# Fitting a nanobody to an exposed strand of dTTP/UTP pyrophosphatase

An exposed strand poses a mixed chemical problem: its backbone needs hydrogen-bond partners, while the side chains around it may need either nonpolar cover or a countercharge. This site on a dTTP/UTP pyrophosphatase from the Terrabacteria group combined such a strand with a hydrophobic patch and several basic residues.

Target sequence: MLILASSSPRRQLLLKKVVEDFSIRVPDYDERSLHLPPESLALEESKMKAYAVFSLHPQDEVLACDTTVVLKGEVLGKPKSEEDAIAMLLRESGQWQTVLSGYTYLRKGKEISRTVATKVLFNPLSEEQIREYVATKKPLDKAGAYGIQDDYPLIASIQGSFDNVMGLPTEALIKHVKPFLRTK

Starting nanobody: QVQLQESGGGSVQAGGSLKLSCAASGRTVDDLAMGWFRQAPGQDREFVATIFIGDITRYADSVKGRFTISRDNAKNTGYLQMNSLKPEDTAVYYCAAADGEADVDPDGYDYWGQGTQVTVSS

In silico complex, binder last:
Amino acid sequence: MLILASSSPRRQLLLKKVVEDFSIRVPDYDERSLHLPPESLALEESKMKAYAVFSLHPQDEVLACDTTVVLKGEVLGKPKSEEDAIAMLLRESGQWQTVLSGYTYLRKGKEISRTVATKVLFNPLSEEQIREYVATKKPLDKAGAYGIQDDYPLIASIQGSFDNVMGLPTEALIKHVKPFLRTK
Amino acid sequence: QVQLQESGGGSVQAGGSLKLSCAASGRTVDDLAMGWFRQAPGQDREFVATIFIGDITRYADSVKGRFTISRDNAKNTGYLQMNSLKPEDTAVYYCAAADGEADVDPDGYDYWGQGTQVTVSS
Repeated sequence: MLILASSSPRRQLLLKKVVEDFSIRVPDYDERSLHLPPESLALEESKMKAYAVFSLHPQDEVLACDTTVVLKGEVLGKPKSEEDAIAMLLRESGQWQTVLSGYTYLRKGKEISRTVATKVLFNPLSEEQIREYVATKKPLDKAGAYGIQDDYPLIASIQGSFDNVMGLPTEALIKHVKPFLRTK
Repeated sequence: QVQLQESGGGSVQAGGSLKLSCAASGRTVDDLAMGWFRQAPGQDREFVATIFIGDITRYADSVKGRFTISRDNAKNTGYLQMNSLKPEDTAVYYCAAADGEADVDPDGYDYWGQGTQVTVSS
């Protein structure tokens, strides 16, 4: 049985593009415990989540993912407040940023762990537009204070994978993980 | 289809420097993740450095602070600047590229060059 080691509803929906059936386990792991540079953080978080679930389910297949937003070398986490979200979006307005997802697939005798990068260009956004978006509360639980799937015209262009920006690089999983799955 | 051609290898004394080049054709390098790997005789291919789409970089611990990966989109070329070279850096160096997926895992790279020899004498 494939286990998705995630609490993310978006990752659950996206994983259906890769496999028909899977179960969900929320990893017993503090996601804020690692202090790593942007190039390593998502990958190592994905490993920690996967191992947390796999240690309890060593007979199963486990998939985990973690996603970070990087703007000019800085990781943009979840905003601390509405004011923080507004400040974050003002910095992202009109700028290219990089979304890095790390994914880790584990089963007995097999580990695949890789990073997927996607470039995202934000539309120029006025402070009024940003305040309107933040008022919806949608950005408050998301890295970079935005969700590409939100009904707001935030993004001008993507170079890479839309699904990666949503939080699960389904194209990479189909290419590199699906061939090794026991679960169909 | 992407083709990669390394150049800039050679022999150098310990403490010296070399700059490797990786000329790409078929695609622009700004659409690719690029990596450098090396292989010494009798050893497995070892990760050296990667540059992601978006120009975020990662280095093996053994080369961090001494090597710099970069690219020049106008010349469609990736680079590996190697400073403070040591005899243990002696290897064949390979350039690699992938569509958005890169890291330390060589199996994640779709395109490979033929390699260029670097020899560091003590």

Numbering runs sequentially along each chain, without an antibody scheme. All structures and outcomes were computed, and none was confirmed by experiment.

In the starting model, CDR3 residues G100 and A102 paired backbone to backbone with target A117 and T115. Binder E101 and D105 formed salt bridges to target R114, as did binder D110 to target K175. CDR2 supplied nonpolar packing through F52, I53 and I56, while CDR1 residues D30 and D31 hydrogen-bonded to target Q159.

## Step 1: A102G

The predicted effect of A102G on affinity was beneficial, and the change was kept. The backbone bond to target T115 survived removal of the methyl group. Binder D105 replaced E101 in packing against target R114, and binder D30 gained a salt bridge to target K119. Glycine may have let the loop settle more comfortably.

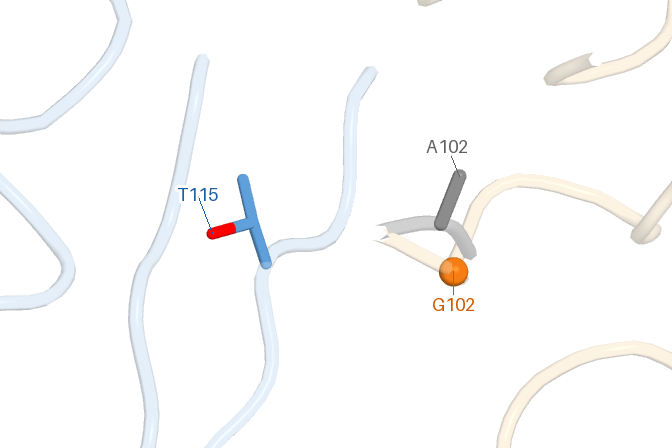
A102G beside target T115, with the old side chain gray, the new orange and target residues blue. In every panel, a dashed line is a polar contact in that particular model; only those that persist from model to model count as bonds in the text.

## Step 2: D30N+F52L

The binder was altered by D30N+F52L, and its predicted grip loosened greatly. D30 had engaged target K119 and Q159, and F52 had covered target T115 and A117. The variant could not be placed reliably, leaving the lost charge and the lost aromatic ring both suspect.

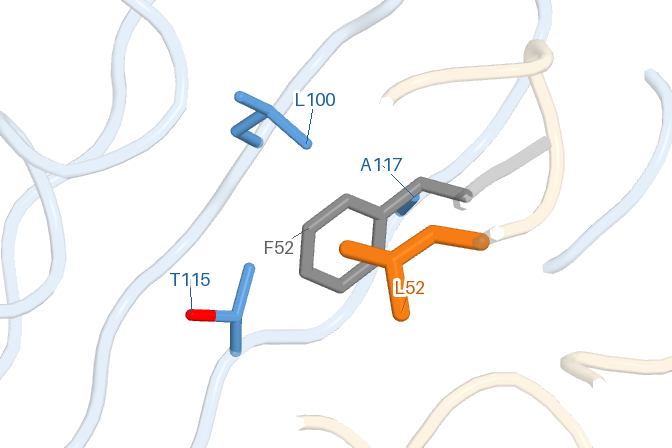
F52L with target L100, T115 and A117.

## Step 3: D30P+F52Y

It seemed that D30P+F52Y left predicted affinity far lower. No trustworthy binding arrangement emerged. Proline may have constrained CDR1 near target Q159, or the tyrosine hydroxyl may have fitted poorly where phenylalanine had packed.

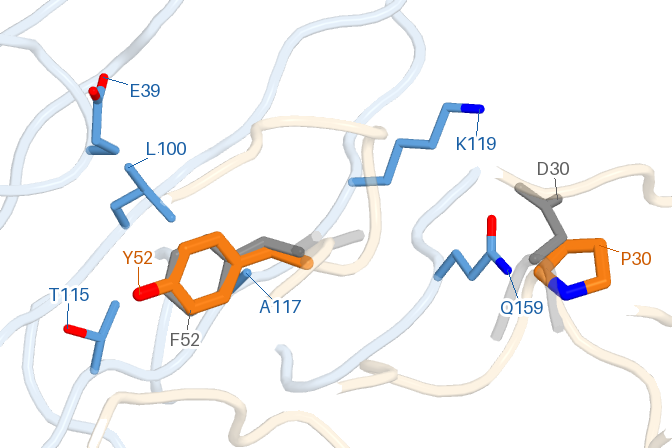
D30P+F52Y with target E39, L100, T115, A117, K119 and Q159.

## Step 4: D30S+R58F

The D30S+R58F variant was predicted to bind far less strongly than the best design so far. Serine removed the charge facing target K119, and phenylalanine replaced a CDR2 cation lying against acidic target E39. Either could have mattered, but the complex was too uncertain to tell.

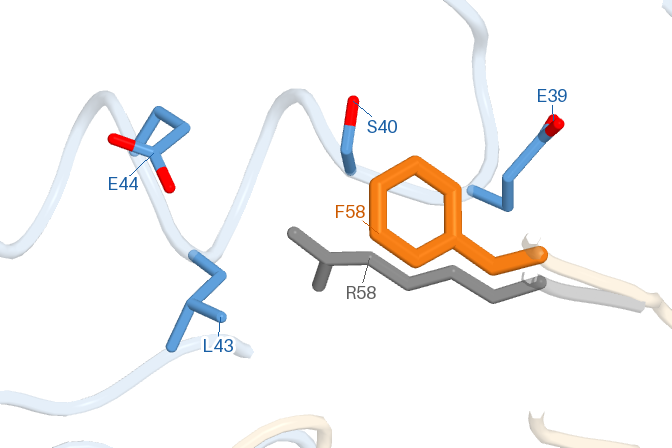
R58F with target E39, S40, L43 and E44.

## Step 5: F52D+T57I

The computed effect of F52D+T57I on affinity was strongly detrimental. T57 had only grazed target E39, whereas F52 had lain against the strand. Burying a carboxylate there would plausibly be costly, though the changes came together and gave no dependable structure.

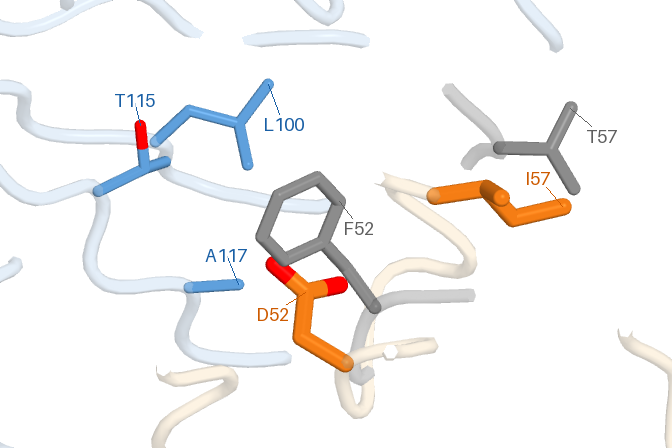
F52D+T57I with target L100, T115 and A117.

## Step 6: A33T+I53L

With A33T+I53L, the binder's modelled grip tightened, and both changes were carried forward. L53 kept isoleucine's packing against target K119, added target A117 and made a backbone hydrogen bond to target T98. In CDR1, T33 brushed target A117 where alanine had made no steady contact. Binder E101 also regained its packing against target R114. Fuller coverage of the strand may explain the gain.

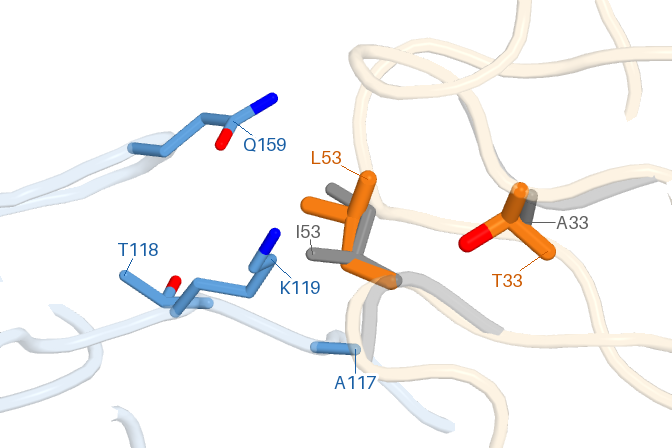
A33T+I53L with target A117, T118, K119 and Q159.

## Step 7: L53F+D103S

Apparently, L53F+D103S left computed affinity much lower. The new contacts could not be assigned with confidence. Phenylalanine may have been too bulky beside target A117 and K119, or serine may have failed to replace the hydrogen bond and packing between binder D103 and target T115.

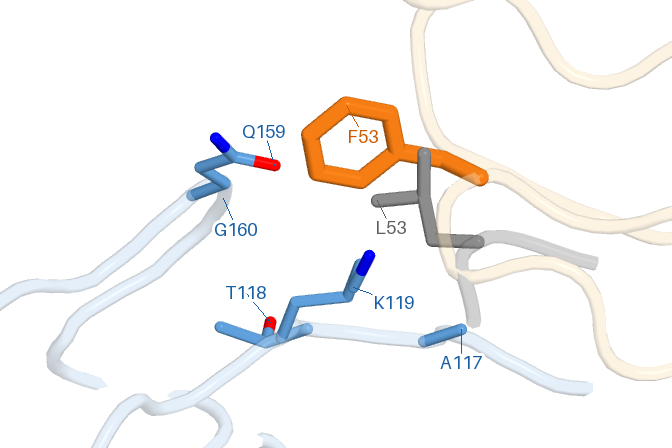
L53F with target A117, T118, K119, Q159 and G160.

## Step 8: G100H+D107Y

In the prediction, the G100H+D107Y variant bound less strongly than the best design so far. H100 retained the backbone bond to target A117, and Y107, like the aspartate, only skimmed target R114 and H176. The contacts did not explain the loss.

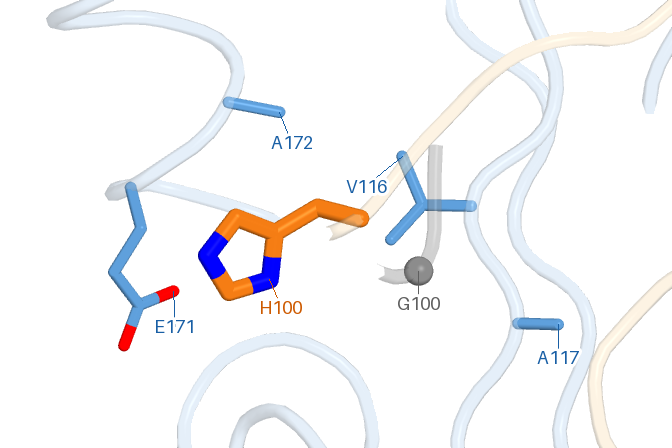
G100H with target V116, A117, E171 and A172.

## Step 9: G54S+G100I

The expected effect of G54S+G100I on affinity was severely detrimental. G54 had sat lightly against target T98 and K119, and G100 had paired with target A117. Either glycine may have provided necessary clearance or backbone freedom, but no reliable complex was available to check.

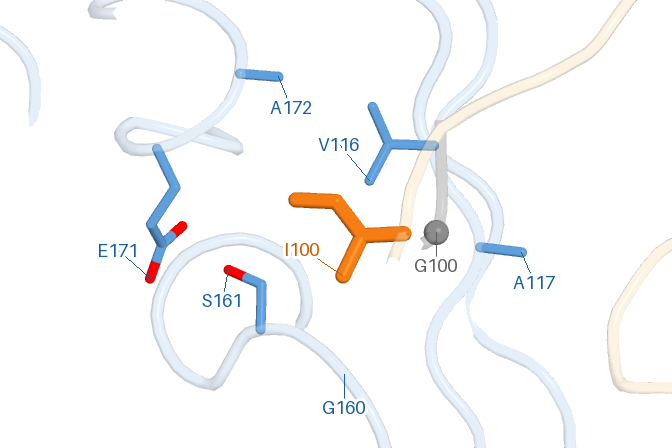
G100I with target V116, A117, G160, S161, E171 and A172.

## Step 10: A98S+D107E

A98S+D107E altered CDR3 and tightened the predicted grip, so both changes stayed. Position 98 still made no steady target contact, and E107 remained at the fringe of target R114 and H176. Binder R58 traded hydrogen bonds to target E39 and S40 for a salt bridge to target E44. The benefit may have been indirect, since local contacts offered no explanation.

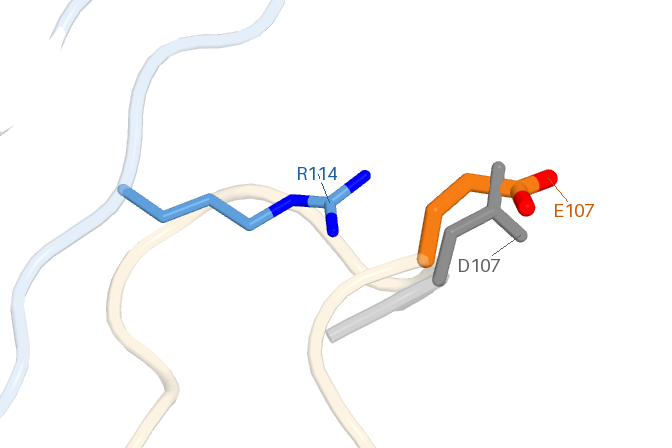
D107E beside target R114.

## Step 11: V104I

It seemed that V104I left predicted affinity about where it was, and valine was retained. Neither side chain made steady contact with the target from this CDR3 position, so the extra carbon presumably had little to cover.

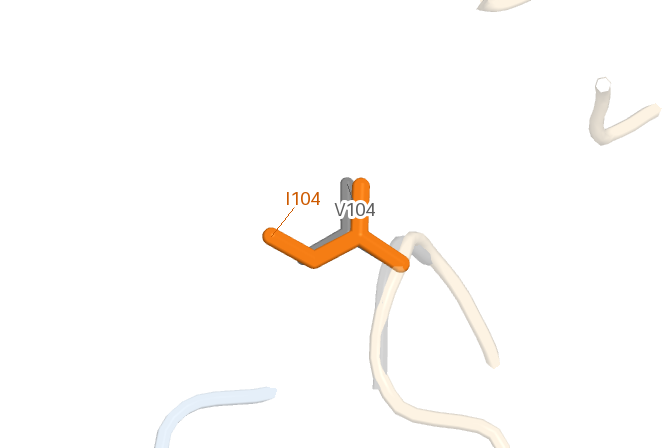
V104I, with no target residue near enough to draw.

## Step 12: E101D+D110T

The E101D+D110T variant was expected to bind less strongly than the best design so far. The shorter D101 still hydrogen-bonded to target H176, but lost glutamate's bond to target Y103 and its salt bridge to target R114, suggesting that reach mattered as well as charge. T110 offered target K175 a hydrogen bond in place of a salt bridge, which could also have contributed.

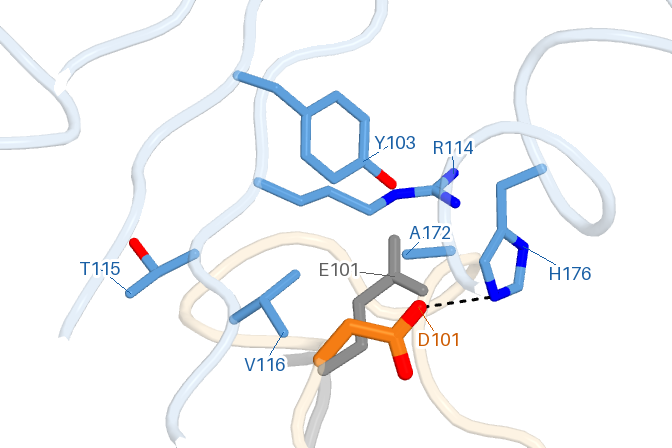
E101D with target Y103, R114, V116, A172 and H176.

## Step 13: E101Y+D110S

For modelled affinity, E101Y+D110S was highly detrimental. Y101 packed against target V116, E171, A172 and H176 but made none of glutamate's polar bonds, and S110 only hydrogen-bonded to target K175. Aromatic packing apparently could not compensate for the combined loss of charge pairing.

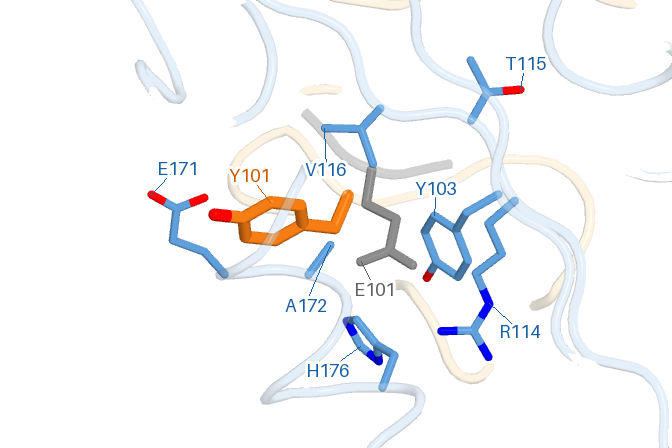
E101Y with target Y103, R114, V116, E171, A172 and H176.

## Step 14: D30E+D31N

The binder received D30E+D31N, and its computed grip stayed much as it was, so the pair was not adopted. The salt bridge to target K119 and the hydrogen bonds to target Q159 faded to glancing contacts. These CDR1 interactions thus seemed to contribute little, hinting that the accompanying CDR2 changes mattered in steps 2 to 4, although E30 did preserve the charge.

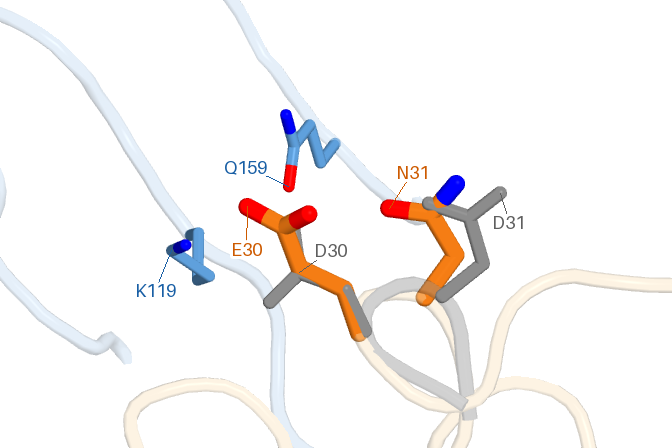
D30E+D31N with target K119 and Q159.

## Step 15: R58K+V104I

It appeared that R58K+V104I left predicted affinity higher, and both changes were kept. K58 still lay against target E39 but gave up arginine's contacts with target S40 and E44, while I104 made no steady contact. Since V104I alone had been neutral, lysine probably helped, by itself or together with isoleucine. The contacts did not show why.

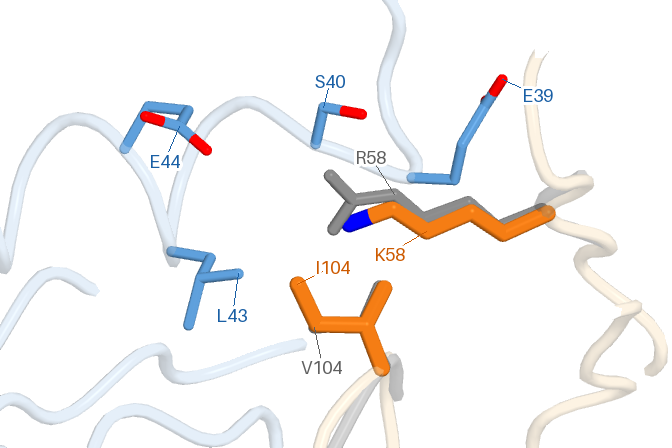
R58K+V104I with target E39, S40, L43 and E44.

## Step 16: G54I+G100A

The G54I+G100A variant was modelled as binding far less strongly than the best design so far. As in step 9, replacing both glycines left no credible placement. Because even histidine at binder position 100 had preserved pairing with target A117, crowding or strain at binder position 54, near target T98 and K119, seemed the likelier cause, though it was never isolated.

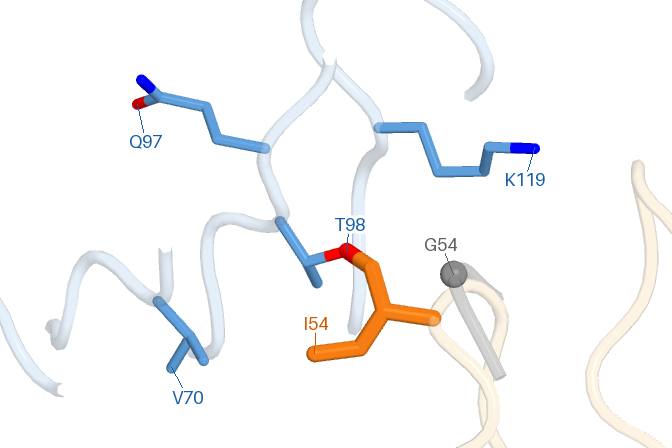
G54I with target V70, Q97, T98 and K119.

## Step 17: L53I

No appreciable effect on affinity was predicted for L53I, and leucine stayed. Both isomers packed against target A117 and K119. This reversion cautioned against crediting leucine alone for step 6.

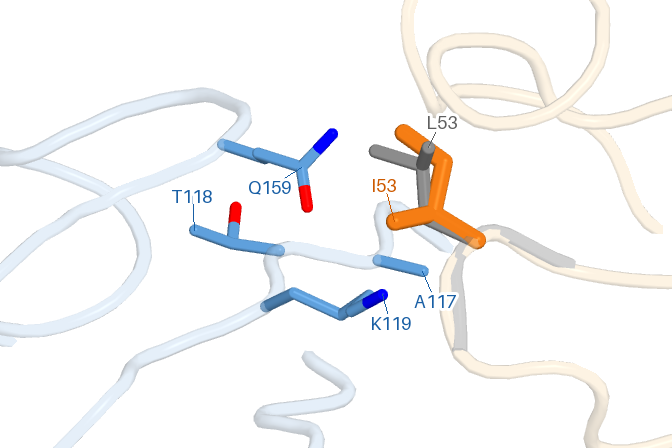
L53I with target A117, T118, K119 and Q159.

## The final design and what the target wants

The best design overall carried A33T+I53L+R58K+A98S+A102G+V104I+D107E. It was predicted to bind far better than the start, with a confidently modelled interface.

Final sequence: QVQLQESGGGSVQAGGSLKLSCAASGRTVDDLTMGWFRQAPGQDREFVATIFLGDITKYADSVKGRFTISRDNAKNTGYLQMNSLKPEDTAVYYCAASDGEGDIDPEGYDYWGQGTQVTVSS

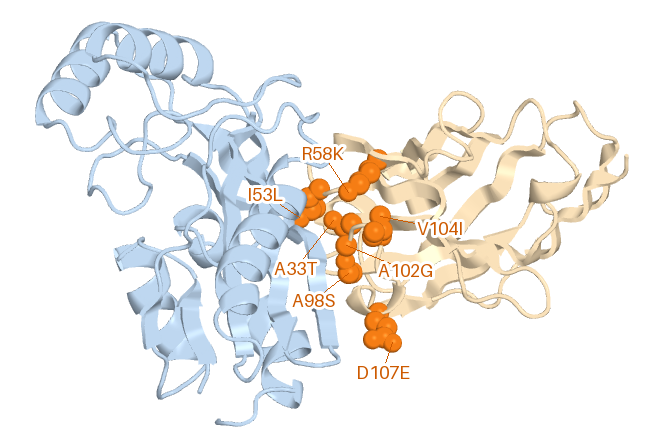
The final complex, with the target pale blue, the binder pale orange and side chains differing from the start as orange spheres.

The predictions favored a CDR3 that paired its backbone with target A117 and T115, using glycines at binder positions 100 and 102. Acidic side chains surrounded this pairing: binder E101 was long enough to reach target Y103, R114 and H176, while binder D103, D105 and D110 met target T115, R114 and K175, respectively.

In CDR2, they favored phenylalanine at 52, leucine or isoleucine at 53, glycine at 54 and lysine at 58. Binder I56 covered target V70 and L100 but was never varied. The polar contacts of CDR1 looked more negotiable.

The changes to avoid, all inferred from paired substitutions, were shortening or neutralizing binder E101, removing the charge at 110, replacing F52, putting aromatic rings at 53 or 58, and adding side chains at 54 and 100.